A binder for this site had two kinds of chemistry to satisfy at once. The target, the biotin carboxyl carrier protein of acetyl-CoA carboxylase from Bacillota, presented greasy methionine, leucine and valine side chains, which tend to shelter from water, alongside glutamates, which give up water reluctantly unless offered a polar partner. Every structure and binding outcome here came from computation, and none was measured.

The target sequence was: MNIKEIKELVKMLDGTDITEFSMENEGSKVVIKKGISGQMPVIPQMGSYQYPVITQLPASSPTTPQETSSVEDKSEGLGPNQVLIVAPMVGTFYRSSSPEAEPYAQINQMVEAGQVVCIIEAMKLMNEIESEWKGKIVEILVDNAHPVEYGQPLMVLEKV

The starting design, a helical minibinder of 71 residues, was: GHHEAREKARILKRLEAIYKKHKHRLQRKIRRARRRAGRAGPAYFAAKRRLQRKFYRYQVLFRRIIRLVQQ

In silico complex, binder last:
């Protein structure tokens, strides 16, 4: 996010009751606060940011993070040449460009590297998802028109 | 009141326009990465994933702001 976009964002926040907003992006941290008593300056810490504090929170960053133990690991059910096509963003999964169009990919269909296999719609914009590999679609894990999360498995592909 | 609802609609419209601008910028960068790679190979997809990760962080931001404005 560049400086022009940050300024426009701050201007929009001025018209609301939002008092604090923060984000981190690519080694920079942007914190926007308004409605504080007095002018607590939001000092942009672009040159001397405190970003690593979060990544060093796990002082016991052992090789075994405990929160990942309860998930049913889809990769354990994959064959030796099978890979997952995952969602690169949050949105709504669609198999075709419109209700009347044919699906981009069907089970047992061969697809090429770079071939569009589905879309994810977010904020009224369609995002084409390409297969990274040449292979056959073995399974489609999400129903059409259903929400998906970042990193959620969408399809199983058997590479050739 | 009436003024507040109108201001919220104006803010939401501006947020949508900024989001579209970022999405188009992402698409342009991905197309450029594809052209530089010459094909849809590992280098292209690595660059695409990096760009999409940046956009995901931006997407989270926009969804949060929109939710707050609509309250």
């Amino acid at each position: 996010m560049n400086i022009k976009e940050i300024k426009e964002l701050v201007k929009m926040l001025d018209g609301t009751d939002i008092t604090e907003f923060s984000m981190e992006n690519e080694g920079s941290k942007v914190v926007i606060k308004k409605g504080i008593s007095g002018q607590m300056p939001v000092i942009p810490q672009m040159g001397s940011y405190q970003y690593p504090v979060i990544t060093q929170l796990p002082a016991s960053s052992p090789t075994t993070p405990q929160e990942t133990s309860s998930v049913e690991d889809k990769s354990e059910g994959l064959g030796p040449n099978q890979v997952l096509i995952v969602a690169p963003m949050v949105g709504t999964f669609y198999r075709s460009s419109s209700p009347e169009a044919e699906p981009y990919a069907q089970i047992n269909q061969m697809v090429e590297a770079g071939q569009v296999v589905c879309i994810i719609e977010a904020m009224k914009l369609m995002n084409e998802i390409e297969s990274e590999w040449k292979g056959k679609i073995v399974e489609i894990l999400v129903d059409n028109a259903h929400p998906v999360e970042y990193g959620q498995p969408l399809m199983v592909l058997e590479k050739v | 009141g009436h003024h507040e609802a109108r201001e919220k609609a104006r803010i939401l419209k501006r947020l949508e326009a900024i989001y579209k601008k970022h999405k188009h910028r992402l698409q342009r960068k991905i197309r450029r990465a594809r052209r530089r790679a010459g094909r849809a190979g590992p280098a292209y997809f690595a660059a695409k994933r990096r760009l999409q990760r940046k956009f995901y962080r931006y997407q989270v931001l926009f969804r949060r702001i929109i939710r707050l404005v609509q309250q």

Each candidate was built from the best design so far, the incumbent, and judged against it.

The first carried Y44K, on the binder's second helix, where the tyrosine had hydrogen-bonded to target E130. It came out far behind in the prediction, and no reliable binding arrangement emerged. Lysine beside glutamate sounds attractive, but a flexible amine was probably a poor substitute for a hydroxyl held in place by a rigid ring.

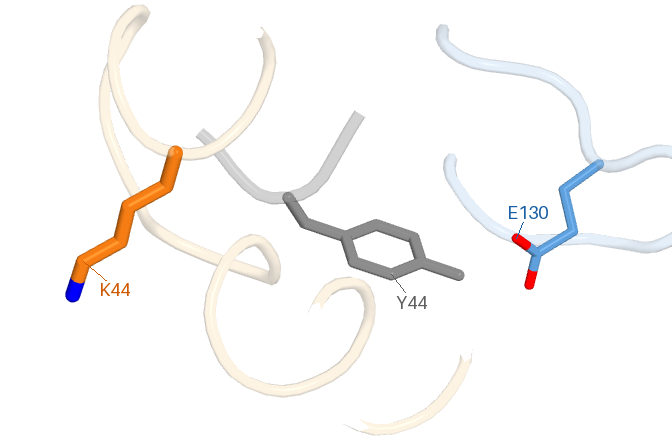
Y44K laid onto the earlier pose near target E130, with the old side chain gray, the new one orange and the target blue. Each close-up shows one of several predicted models, with close polar atoms joined by dashes; a bond that most other predictions lack is treated as absent in the text.

R63L, on the same helix, replaced an arginine that rested against target V90. Predicted affinity was far higher, and this candidate became the incumbent. Leucine kept the V90 contact as the binder shifted, bringing its Q59 against target M89 and taking its F62 off target M123. Most likely, leucine could cover the valine without the cost of holding a charge beside a nonpolar surface.

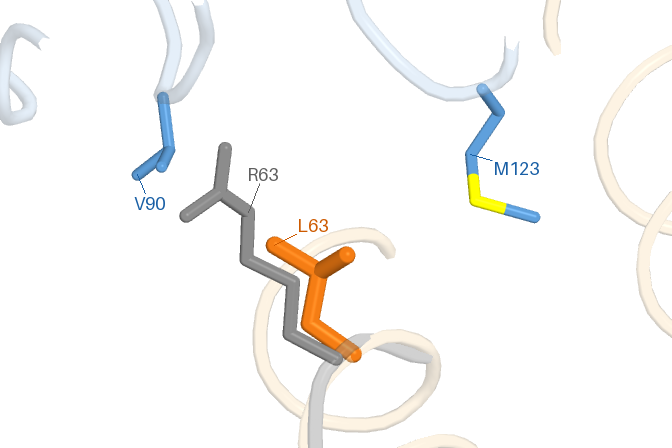
R63L with target V90 and M123, the old binder laid onto the new pose.

With L63 carried forward, the next candidate combined I11H and F55I. Binder I11, in the first helix, had no lasting target contact, while F55, in the second, grazed target M89. The calculation strongly disfavored the pair and could not place the binder with confidence. Either a polar ring at 11 or a beta-branched side chain at 55 might have unsettled the helices, but the sparse contacts did not explain the loss.

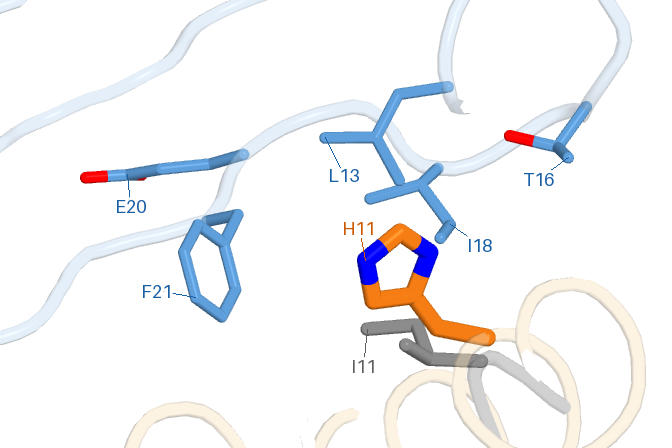
I11H laid onto the earlier pose, with target L13, T16, I18, E20 and F21.

E16W and Q27F came together on the first helix, where E16 lay against target M123 and Q27 just reached target M126. This candidate fell far behind in the prediction. It gave no trustworthy pose to inspect. Aromatic rings often pair well with methionine, but one or both may have been too bulky here.

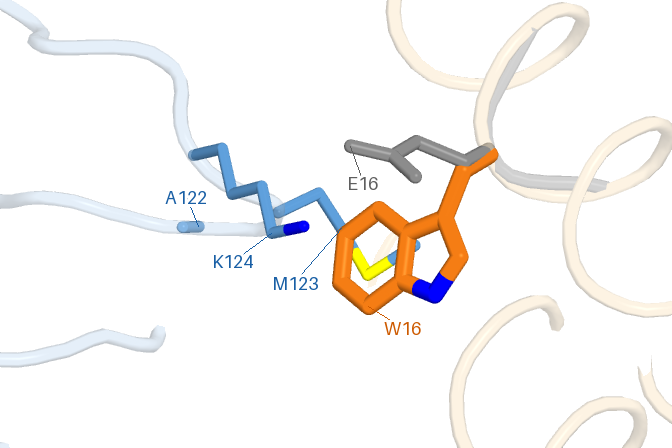
E16W laid onto the earlier pose, with target A122, M123 and K124.

Another candidate paired E16Q with Q59R. Binder E16 touched target M123, while Q59, on the second helix, sat against target M89 and V90 and hydrogen-bonded to the V90 backbone. Predicted affinity was much lower, and the complex had no convincing geometry. The longer arginine might have been unable to reproduce the backbone bond, although the two mutations were not separated.

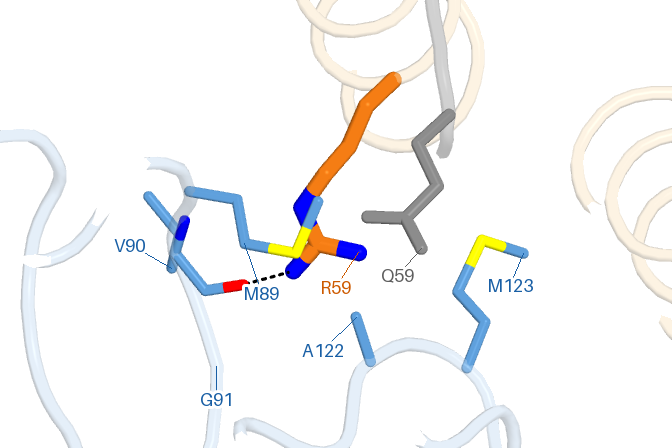
Q59R with target M89, V90, G91, A122 and M123.

R49F changed a second-helix arginine that formed a salt bridge with target E132. The calculation disfavored it. In the shifted pose, the phenylalanine leaned on E132, and binder F45 picked up a contact with target E130. The added packing apparently could not repay the loss of a positive partner for the carboxylate.

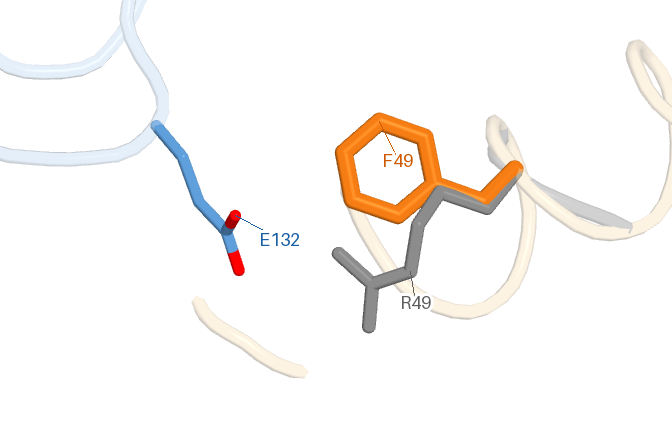
R49F with target E132, the old binder laid onto the new pose.

R49S altered that same partner of target E132, together with I65H, farther along the helix, where isoleucine had packed against target L9 and F21. The pair came out behind in the prediction. Serine made no persistent contact, histidine lay against target L13, and the binder moved so that its L15 met target L9. Both replacements of R49 had removed the salt bridge, a plausible common cause, though the more polar residue at 65 could also have contributed.

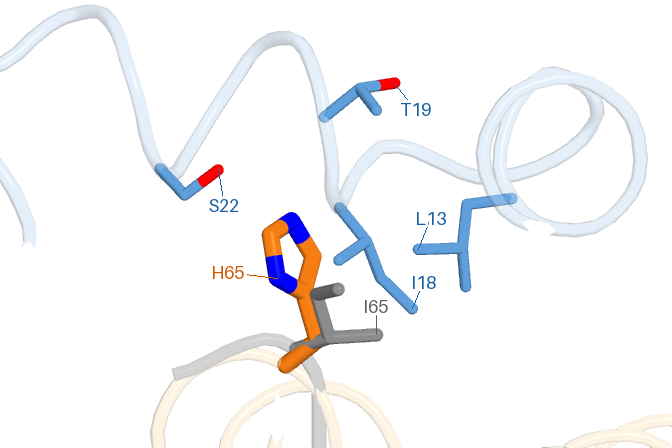
I65H with target L13, I18, T19 and S22, the old binder laid onto the new pose.

R10M swapped out a first-helix arginine with no regular partner on the target. Predicted affinity was essentially unchanged, so the incumbent stayed. The pose moved, but methionine found no partner either, suggesting that this position lay outside the working interface.

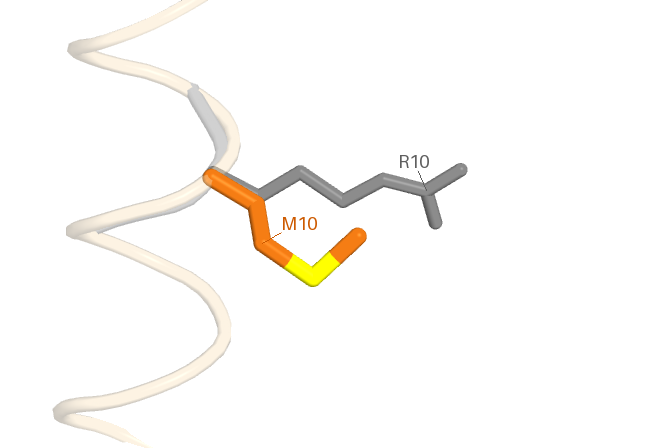
R10M, the old binder laid onto the new pose, with no target residue near enough to draw.

One helical turn along, R14A shortened another arginine that lacked a stable target contact. The calculation rated it level with the incumbent, and it was not kept. Alanine also stayed free of the target in a shifted pose, so the long charged side chain had probably contributed little.

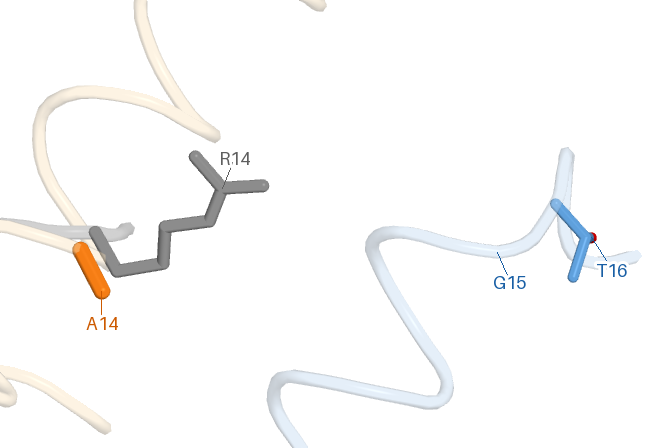
R14A with target G15 and T16.

On the second helix, R64M replaced the neighbor of binder L63, an arginine that did not consistently reach the target. The prediction was roughly a tie, leaving the incumbent in place. Although the binder shifted, methionine formed no lasting contact. Exchanging charge for grease seemed to offer little without a surface to settle on.

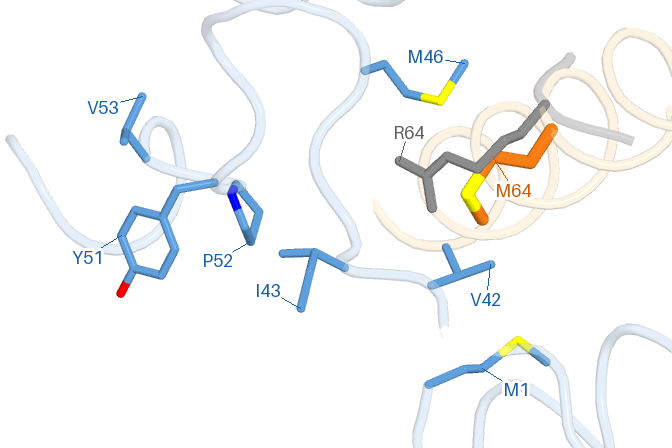
R64M with target M1, V42, I43, M46, Y51, P52 and V53.

R14S and L68W were tried together. Binder R14 had no steady partner, whereas L68, near the end of the second helix, rested on target F21 and M23. The calculation neither favored nor disfavored the pair, and neither mutation was retained. After a shift in pose, serine remained unengaged and tryptophan only brushed target I18. The leucine's contacts were apparently dispensable.

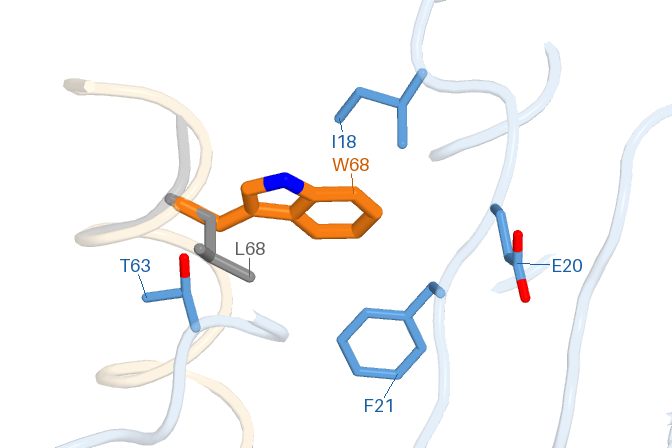
L68W with target I18, E20, F21 and T63, the old binder laid onto the new pose.

H2N changed a histidine at the start of the first helix, with no sustained target contact. Predicted affinity stayed about where it was, and so the incumbent held. The pose shifted, but asparagine was equally uninvolved, as one might expect at an exposed helix end.

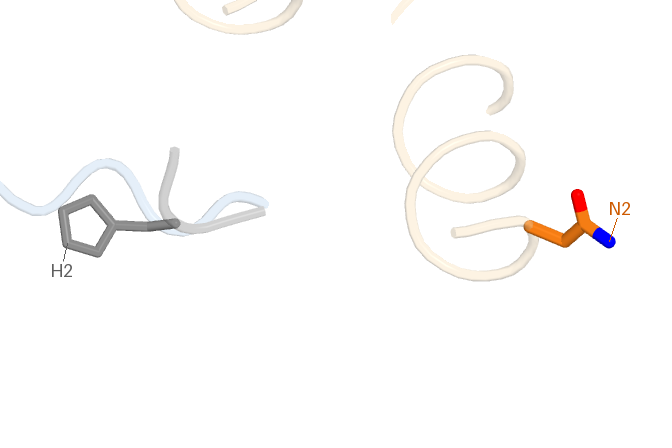
H2N, the old binder laid onto the new pose, with no target residue within drawing range.

Y58Q replaced a second-helix tyrosine that likewise had no steady target contact in the incumbent. This candidate came out behind in the prediction. The binder shifted and glutamine made no contact of its own, so direct contacts left the result unexplained. Perhaps the ring had helped support neighboring binder side chains.

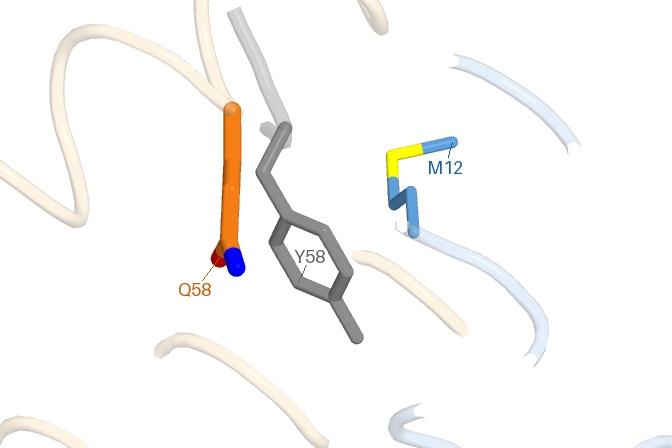
Y58Q with target M12.

K21R and K23F arrived together on the first helix. Binder K21 had no regular target partner, while K23 lay against target L125 and N127 and hydrogen-bonded to the latter. The calculation strongly favored this candidate, which became the incumbent. R21 remained unengaged, and F23 covered the same two target residues without the hydrogen bond. In the adjusted pose, binder Q27 bonded to target N127 instead, and binder Y44 and F45 settled against target E130. A ring plausibly suited the target's leucine better than lysine had, but neither mutation was tested alone, so the credit belonged to the pair.

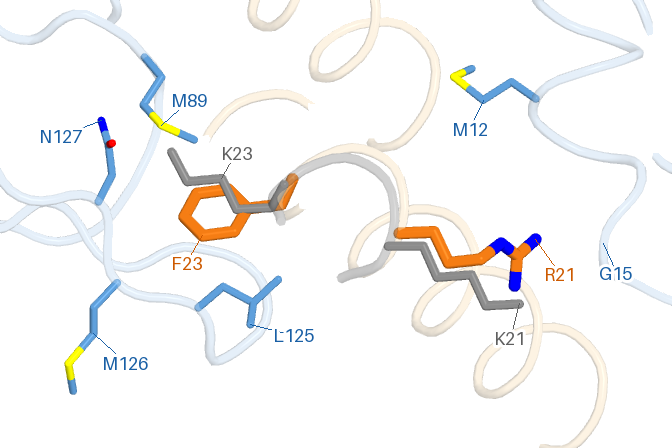
K23F and K21R with target M12, G15, M89, L125, M126 and N127.

On a binder now carrying R21, F23 and L63, the next candidate added F45R and L68E, both in the second helix. F45 had stretched across target E130, S131 and E132, and L68 by then had no stable contact. Predicted affinity was far lower. The binder adopted a different pose, with arginine against target E132 and W133 and glutamate skimming target M1 and I6. The acidic stretch may have needed the flat ring more than another positive charge, though L68E could have shared the blame.

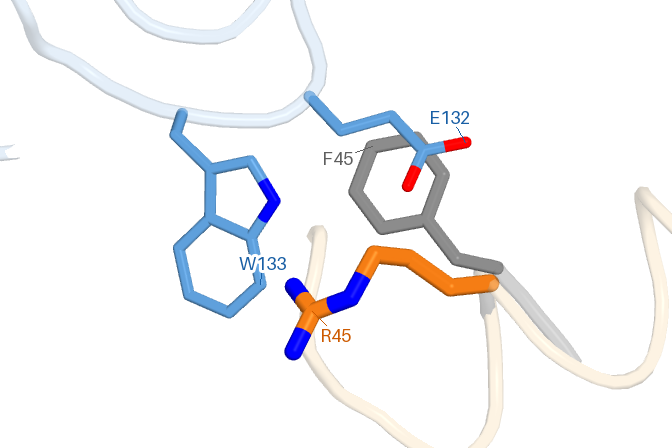
F45R with target E132 and W133, the old binder laid onto the new pose.

Q59I changed only the binder glutamine that touched target V90 and hydrogen-bonded to its backbone. It was heavily disfavored by the calculation. Isoleucine held no contact, and as the pose shifted, binder F55 lost target M89 and binder Y56 lost target V90. The glutamine's amide probably anchored this whole patch. Isoleucine's side chain could not make that bond, and the earlier arginine may have had the wrong reach.

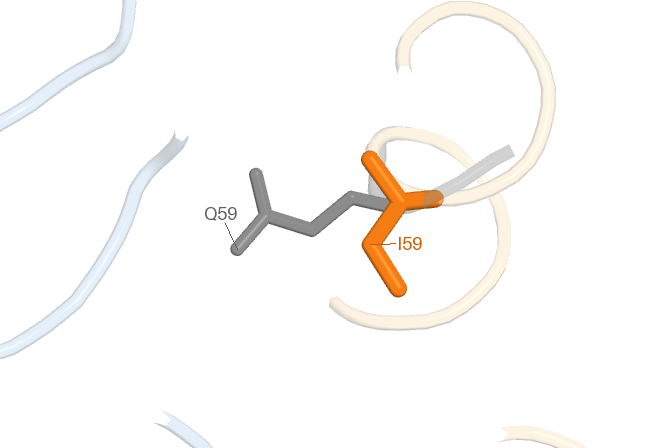
Q59I, the old binder laid onto the new pose, with no target residue close enough to show.

R14E reversed the charge of a first-helix residue that still had no consistent target partner. It finished about even in the prediction and was not adopted. Glutamate merely grazed target T16 in the shifted pose. Along with the alanine and serine variants, this suggested a position largely indifferent to charge.

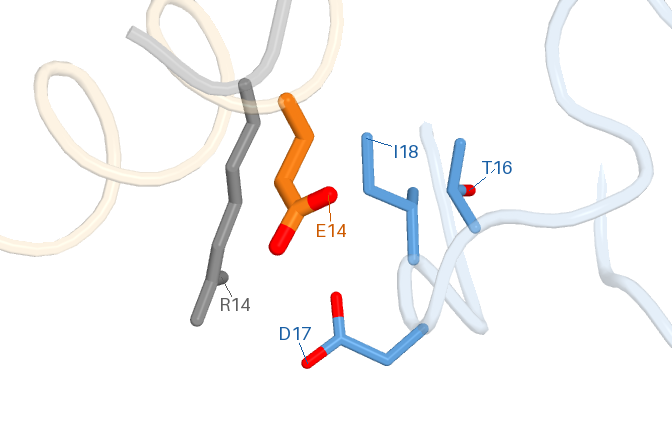
R14E with target T16, D17 and I18.

Y44H and I66V put smaller residues toward both ends of the second helix. Y44 had packed against and hydrogen-bonded to target E130, and I66 had touched target M123. Predicted affinity was lower. Histidine scarcely reached E130, and valine lost M123, which binder F62 took up. Binder F45 slid from target E130 and S131 to A113 and G114, while binder F55 left target M89. Lost reach at either position could have been responsible, and both replacements of Y44 fit a need for tyrosine's particular geometry.

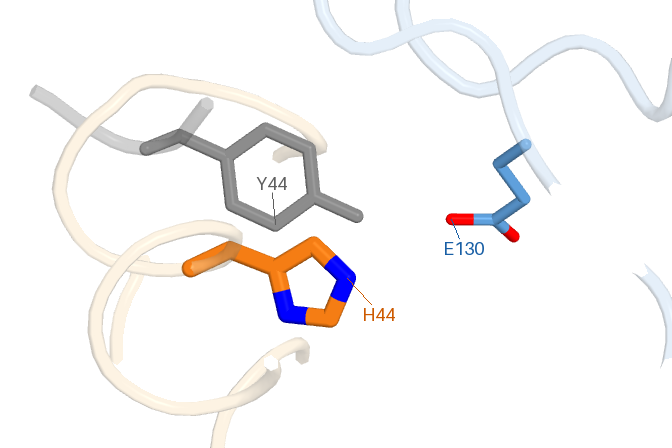
Y44H with target E130.

The best design overall therefore carried K21R, K23F and R63L. It came out far ahead of the start in the prediction, with a confidently modelled interface.

Its sequence was: GHHEAREKARILKRLEAIYKRHFHRLQRKIRRARRRAGRAGPAYFAAKRRLQRKFYRYQVLFLRIIRLVQQ

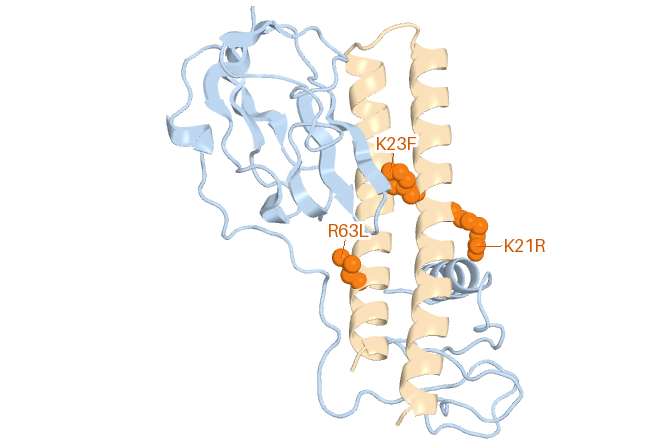
The whole final complex, with the target pale blue, the binder pale orange and the side chains changed by K21R, K23F and R63L as orange spheres.

So what did this target want from a binder? Over its greasy surfaces, the predictions favored nonpolar side chains: leucine at binder position 63 against target V90 and, in the company of R21, phenylalanine at 23 against target L125 and N127. In the final model, binder Y19 and I66 also covered target M123, binder F55 and Y56 met target M89 and V90, and binder I18, L61, F62 and I65 lay along the target helix bearing L9 and M12, although none of these was tested alone.

Among those contacts, the predictions favored precisely placed polar groups. Single mutations supported binder Q59 for the backbone of target V90, binder Y44 for target E130 and binder R49 for target E132. The model added a salt bridge from binder K48 to target E130, a hydrogen bond from binder Q27 to target N127, and the ring of binder F45 across the acidic stretch.

Binder positions 2, 10, 14 and 64 tolerated the mutations tried but offered no predicted gain. The calculations argued against trading the backbone bond or the E132 salt bridge for hydrophobic bulk, against replacing an aromatic ring with a positive charge simply because a glutamate lay nearby, and against assuming that a residue without steady target contacts, such as binder Y58 when it was tested, was free to change.